Engineering a minibinder against the Rho-GAP domain of gacF

The target is the Rho-GAP domain of Rho GTPase-activating protein gacF from Dictyostelium discoideum.

Target sequence: EPISQSTEDYTDIPRIIKMSVEYLFEKCLLVPGIFRESANAMELQRLSQLFEKGGDIDLSEYTDPHCIGGLLKLYFREKPIPIFPYDLHKRIYSVLNEEDSNIKVKSLLESGLGKGQFLILRYLFELLNAVSINCNVNFMNYQNLAICFAPSLIQSFDLSCYDVIERLIENYHSIF

Starting binder sequence: MRERVRAALLSEGIVLDADVERNVDNVVEILSAASLSDDEAVVEHRFTDEMIESMLAYYQRQRERQ

Here is the predicted structure of the unmutated complex.
Amino acid sequence: EPISQSTEDYTDIPRIIKMSVEYLFEKCLLVPGIFRESANAMELQRLSQLFEKGGDIDLSEYTDPHCIGGLLKLYFREKPIPIFPYDLHKRIYSVLNEEDSNIKVKSLLESGLGKGQFLILRYLFELLNAVSINCNVNFMNYQNLAICFAPSLIQSFDLSCYDVIERLIENYHSIF
Amino acid sequence: MRERVRAALLSEGIVLDADVERNVDNVVEILSAASLSDDEAVVEHRFTDEMIESMLAYYQRQRERQ
Repeated sequence: EPISQSTEDYTDIPRIIKMSVEYLFEKCLLVPGIFRESANAMELQRLSQLFEKGGDIDLSEYTDPHCIGGLLKLYFREKPIPIFPYDLHKRIYSVLNEEDSNIKVKSLLESGLGKGQFLILRYLFELLNAVSINCNVNFMNYQNLAICFAPSLIQSFDLSCYDVIERLIENYHSIF
Repeated sequence: MRERVRAALLSEGIVLDADVERNVDNVVEILSAASLSDDEAVVEHRFTDEMIESMLAYYQRQRERQ
């Protein structure tokens, strides 16, 4: 656990990501349609603006999981440069059908991402994997989650984006 | 679903050139292959809406970069 004990893993994660992922992990793994169902657009923008202003925000009694799920997707969708580099996803795609593909994917992620990008994505994909494990209750398997997240993470609609994101969700424990 | 995606893009002033149509084709292919669990018509509608929002955001950024 030496890597998991590094304090750098969590001190570089933006507050909006940390708080949203923690909320979703603690309260929302069994919520039907999480990440698929729409949030109220005005409430979503209101929460997004509160996080941008940097004030005190307390989600402990917040009751709309779809708004928090939407907030997470909005964060990645609005990045001027995608959190998941397009060229990196192409390199990962090229090895998906090779022998030892998960080892190669892990290596490409470790060399192709900045440290902060890696920490954010590891935290996100841990959540997405946990959601997919509960798909018999929440109806969101790894393919459905990739549909929701690939365009936001990579900011591309190439078919390869979905295959890459699916692999990272399904094989989280081997790759991250 | 194709016509719904195309209509949404057109209604927001996006020109359906060859690159846009390729992205529409990809979206339709992925949504058609998606594994659905309950009311497939409702789930398909919701995934199509999600993809439309993503495409609109993408093309808005492209225009702002000019």

All structures and changes in binding described here are computed, not measured.

1. If we introduce M55F into the starting binder, our first parent, we see far looser predicted binding. M55, in the binder's third helix, rests against target F157, whereas the mutant cannot be placed reliably on the target. A rigid ring may not fit where flexible methionine does.

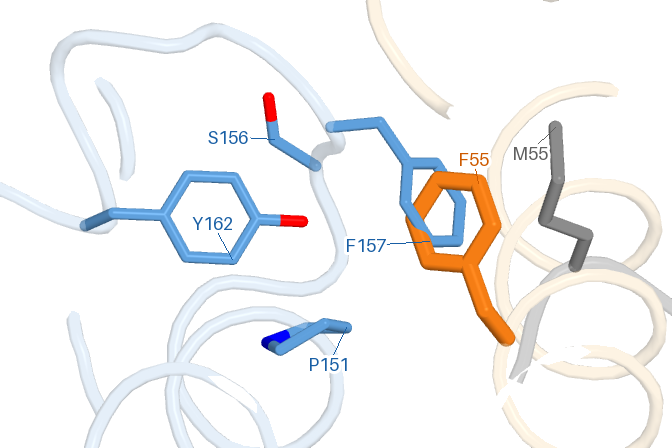
M55F is overlaid on the parent's pose, with the old side chain gray, the new one orange, and target P151, S156, F157 and Y162 blue. These views use one predicted model apiece and draw its polar contacts as dashes; a bond that most other predictions lack is treated as absent in the text.

2. With A33Q/M55E, the binder's modelled hold loosens greatly, and no dependable bound structure emerges. Binder A33, in helix 2, only grazes target Q143 in the parent. Putting a charge against the ring of target F157 is a plausible cost, though the two swaps are not separated.

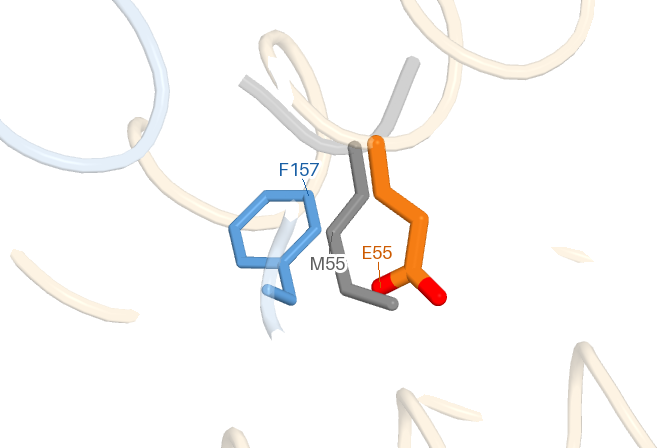
M55E is shown beside target F157.

3. Under I30V, the predicted interaction is essentially undisturbed, and the parent stays. This helix 2 position keeps its contacts with target I147 and Y162 but loses target L159. Binder E29 now meets L159 instead, perhaps compensating for the shorter side chain.

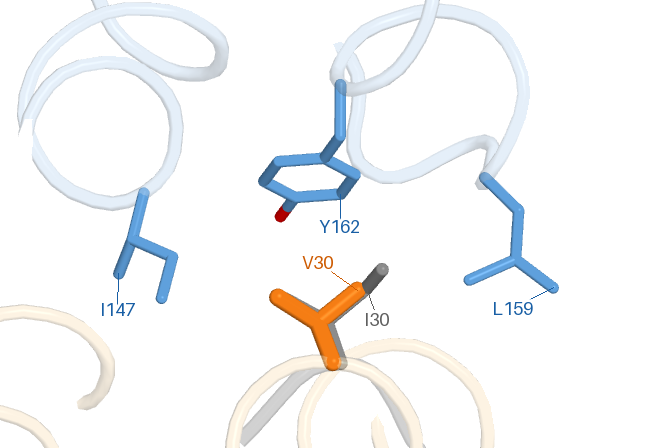
I30V is shown with target I147, L159 and Y162.

4. If we introduce S54D, we see tighter predicted binding, and this mutant becomes the parent. The serine in helix 3 touches target F157; aspartate retains that contact, reaches target P151 and forms a salt bridge with target R77. Pairing an acid with this arginine probably accounts for much of the gain.

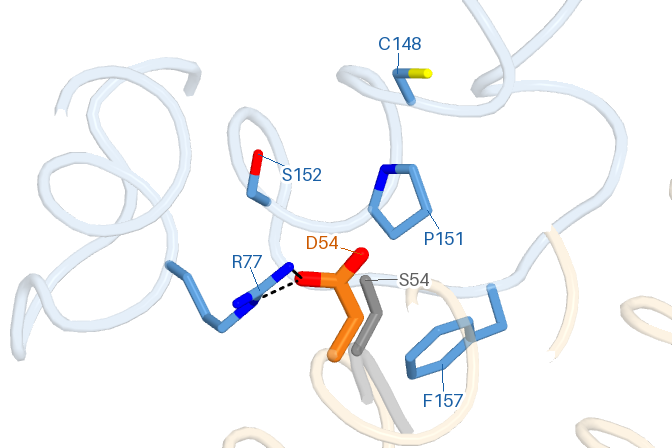
S54D is shown with target R77, P151 and F157.

5. With M55I, the computed hold loosens, and the swap is dropped. Both side chains lie against target F157, so the contacts alone do not explain the loss. Since phenylalanine also fares poorly, the site seems to suit methionine's unbranched shape rather than hydrophobic residues in general.

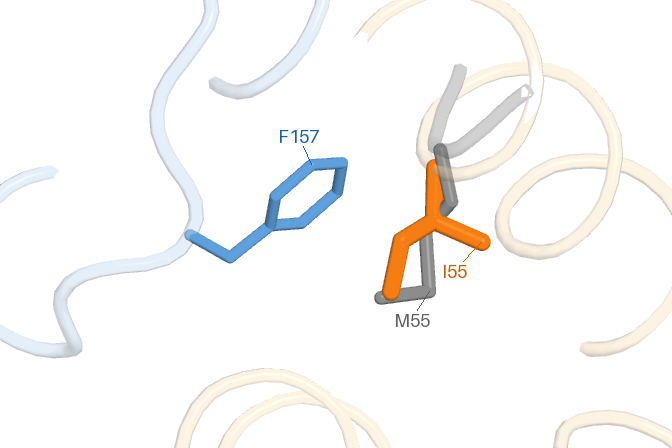
M55I is shown next to target F157.

6. Due to N26V/M51L, the predicted interaction is severely undermined, and the parent is kept. In helix 2, valine still touches target L159 but cannot make asparagine's hydrogen bond to the backbone of target F157. In helix 3, leucine trades methionine's contacts with target P151, F157 and Y162 for target I147. Either loss could be responsible.

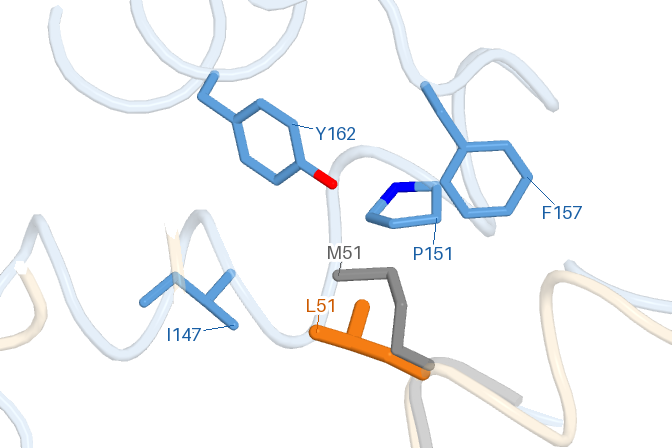
M51L is shown among target I147, P151, F157 and Y162.

7. If we introduce E50D/M51H, we see tighter modelled binding, and both helix 3 swaps pass into the parent. The shorter acid preserves the salt bridges to target K73 and R77. Histidine keeps methionine's partners, adds target I147 and hydrogen-bonds to target Y162. Its ring offers both packing and polarity, but this mutant alone cannot tell us which swap helps.

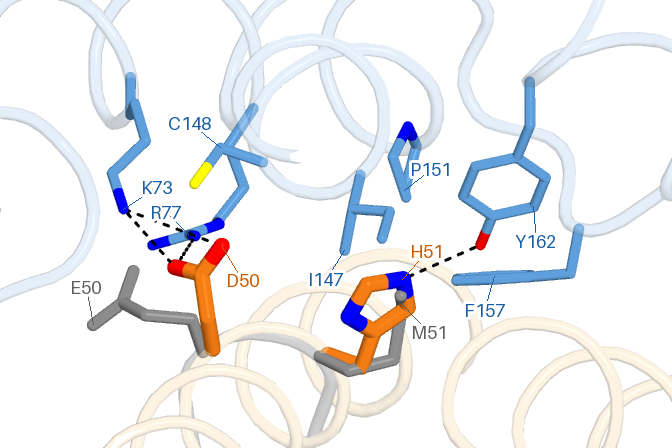
E50D and M51H are shown with target K73, R77, I147, P151, F157 and Y162.

8. With I30V on this newer parent, the predicted hold is about unchanged, and the swap is not adopted. Isoleucine here touches target Y162, while valine touches both Y162 and I147 of the target. This hydrophobic patch appears to accept either residue.

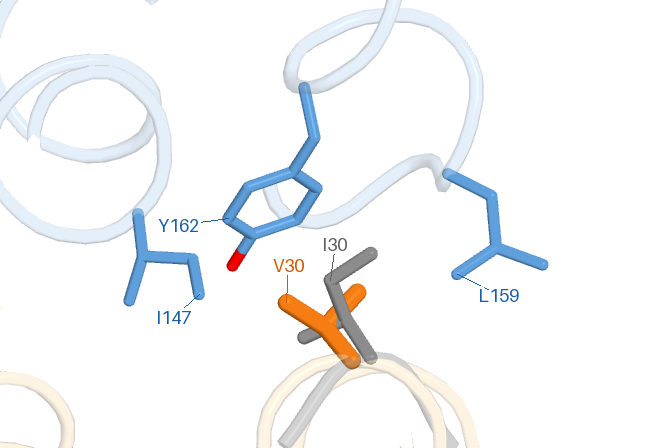
I30V is shown near target I147, L159 and Y162.

9. After D50N/H51M, the computed interaction is largely undisturbed, so the parent stands. Asparagine replaces the salt bridges with hydrogen bonds to target K73 and the backbone of target R36. Methionine gives up target I147 and the hydrogen bond to target Y162, while binder F47 gains target M140. This mutant differs from mutant 4 only at position 50, yet matches mutant 7, suggesting that replacing glutamate may matter more than installing histidine.

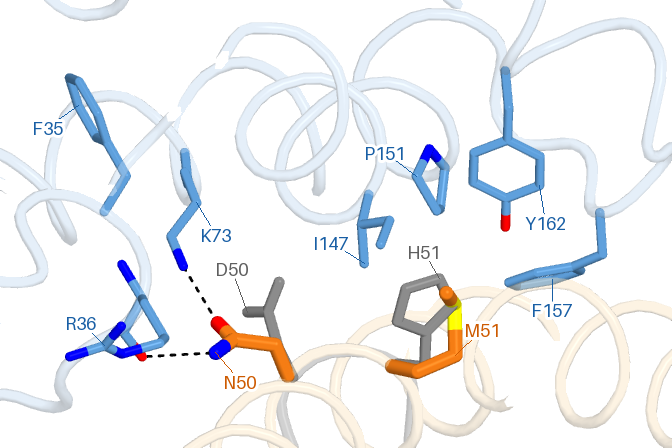
D50N and H51M are shown with target R36, K73, I147, P151, F157 and Y162.

10. If we introduce N23W/S37L, we see much looser predicted binding, and neither swap is kept. In the parent, N23 in helix 2 sits against target F157, and S37 in a loop just brushes target F139. The mutant has no trustworthy bound arrangement, so crowding of F157 by tryptophan is only a conjecture.

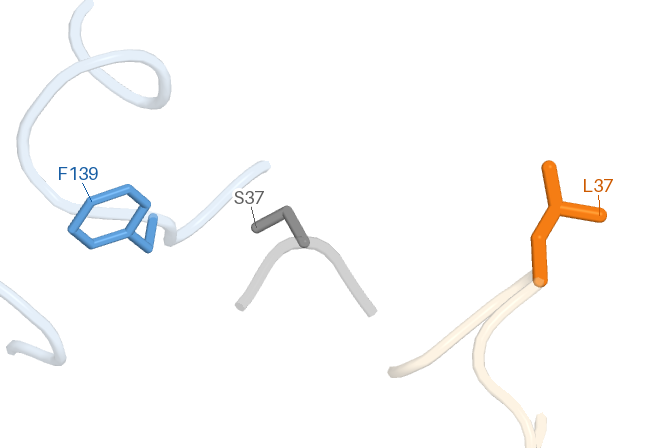
S37L is overlaid on the parent's pose beside target F139.

11. With V43A/F47L, the modelled hold tightens, giving a new parent. Both helix 3 residues shrink yet remain against target R36. Leucine also keeps target I147, while losing phenylalanine's contacts with target N144 and C148. These losses do not explain a gain, although smaller side chains might let the helix settle more comfortably.

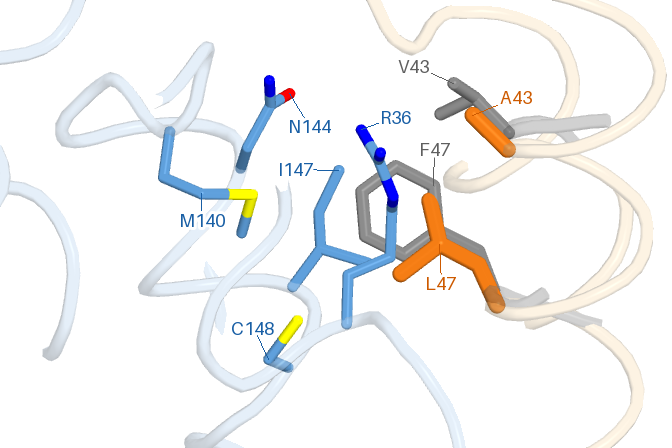
V43A and F47L are shown with target R36, M140, N144, I147 and C148.

12. Due to N23W/R65I, the predicted interaction is badly undermined, and the parent remains. Binder N23 normally meets target F157, and R65, at the end of helix 3, hydrogen-bonds to the backbone of target P80, which an isoleucine side chain cannot do. Again no reliable complex emerges. Suspicion falls on N23W, shared with mutant 10, though it is not tested alone.

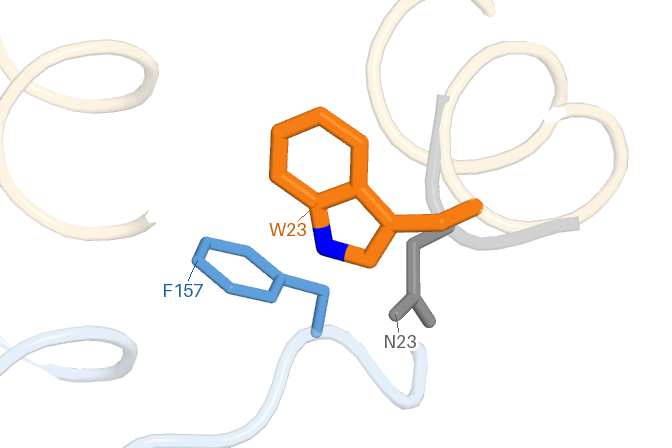
N23W is overlaid on the parent's pose beside target F157.

13. If we introduce I30Y/R65W, we see far looser computed binding, and the pair is discarded. Tyrosine keeps target I147 and Y162, adds target L159 and hydrogen-bonds to target E166. Tryptophan loses the bond to target P80 and finds no lasting partner. That loss is a likely cause, although tyrosine's bulk could also carry a cost.

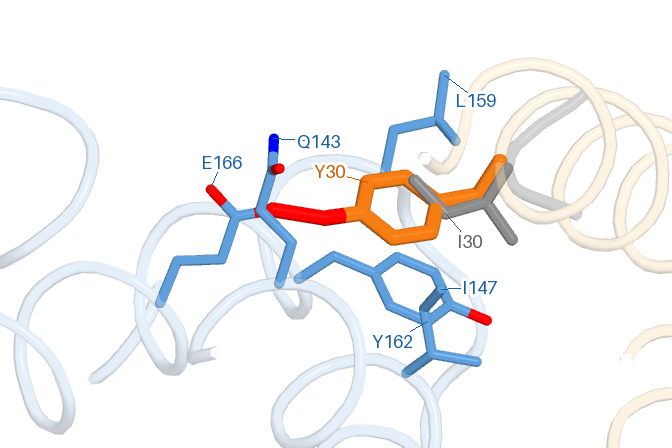
I30Y is shown with target I147, L159, Y162 and E166.

14. With I30V/S37G, the predicted hold tightens, and this mutant becomes the parent. Position 30 still meets target I147 and Y162, position 37 still skims target F139, and binder E29 gains target L159. The contacts offer little explanation. Because I30V alone is neutral in earlier parents, glycine may help by relaxing the loop, but no mutant isolates it.

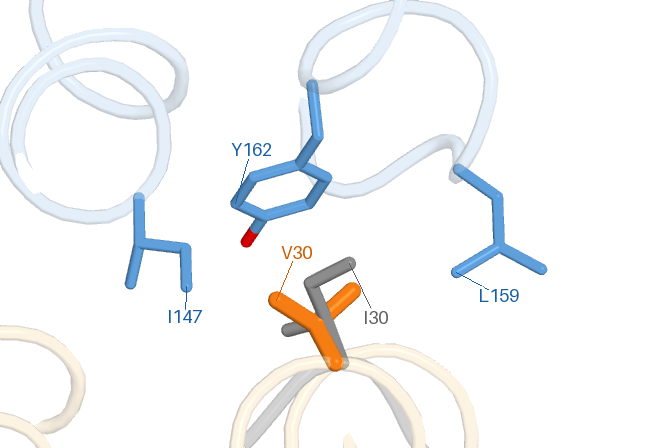
I30V is shown alongside target I147, L159 and Y162.

15. Due to V27A/R65K, the modelled interaction is undermined, and the parent is retained. Alanine in helix 2 no longer reaches target F157, and lysine does not sustain the bond to target P80. Binder S35 and H51 gain hydrogen bonds, but binder D50 loses its salt bridge to target R77, D54 its packing there, and R61 its hydrogen bond to target Q155. The interface seems to shift, and either swap could be the trigger.

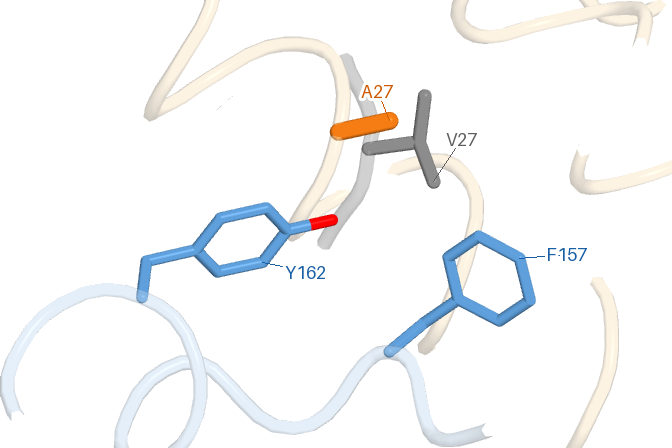
V27A is shown with target F157 and Y162.

16. If we introduce V30K/D50I, we see roughly steady predicted binding, and the parent stays. Lysine keeps valine's contacts and adds a salt bridge to target E166. Isoleucine exchanges aspartate's salt bridges for packing against target R36 and K73, while binder E53 pairs with target R77. Binder E29 and D54 stop packing against target L159 and R77, respectively, so gains and losses may cancel.

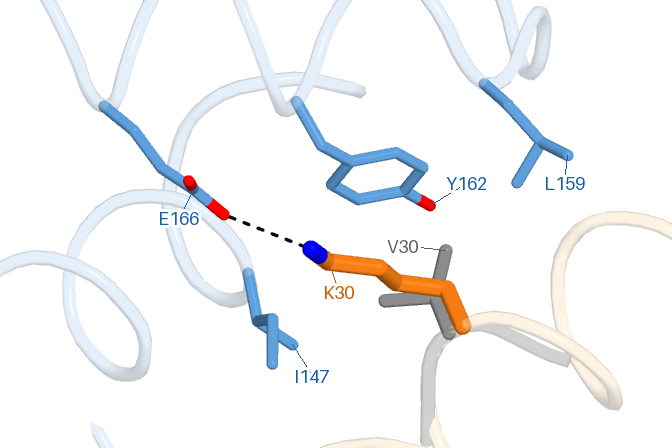
V30K is shown with target I147, L159, Y162 and E166.

17. With R61V, the computed hold loosens, and the swap is rejected. Arginine in helix 3 hydrogen-bonds to the backbone of target R77 and to target Q155, which it also lies against. Valine merely grazes target P80, and presumably lacks the reach and hydrogen-bond donors this site calls for.

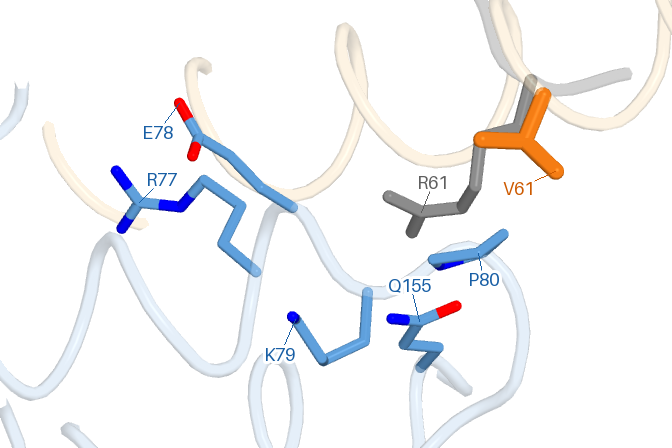
R61V is shown with target R77, P80 and Q155.

The best design overall is mutant 14, which carries I30V/S37G/V43A/F47L/E50D/M51H/S54D. It is predicted to bind far better than the starting binder, and its interface is modelled with confidence.

Final binder sequence: MRERVRAALLSEGIVLDADVERNVDNVVEVLSAASLGDDEAVAEHRLTDDHIEDMLAYYQRQRERQ

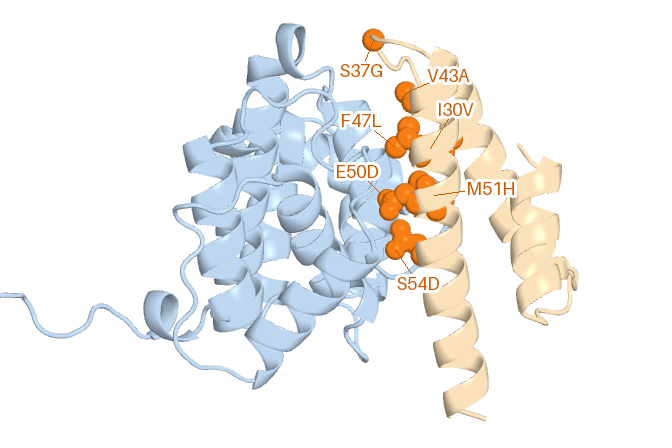
The final complex is shown with the target pale blue, the binder pale orange, and side chains that differ from the start as orange spheres.

The predictions favor a binder that surrounds target F157 with N23, V27, H51, D54, M55 and Y58, while N26 hydrogen-bonds to its backbone. They favor aspartate at binder position 54, opposite target R77, and long hydrogen-bond donors at the end of helix 3: R61 for target R77 and Q155, and probably R65 for target P80. The smaller binder pair A43 and L47 is preferred against target R36, and G37 is favored together with V30.

Other binder positions appear more permissive. Position 30 accepts valine or isoleucine against target I147 and Y162, or lysine when paired with I50. Position 50 need not be charged, and position 51 takes histidine alongside D50 or methionine alongside N50.

The predictions argue against phenylalanine or isoleucine at binder position 55 and valine at 61. On the less direct evidence of paired swaps, they also discourage a charge at 55, tryptophan at 23, alanine at 27, N26V/M51L, and replacing R65.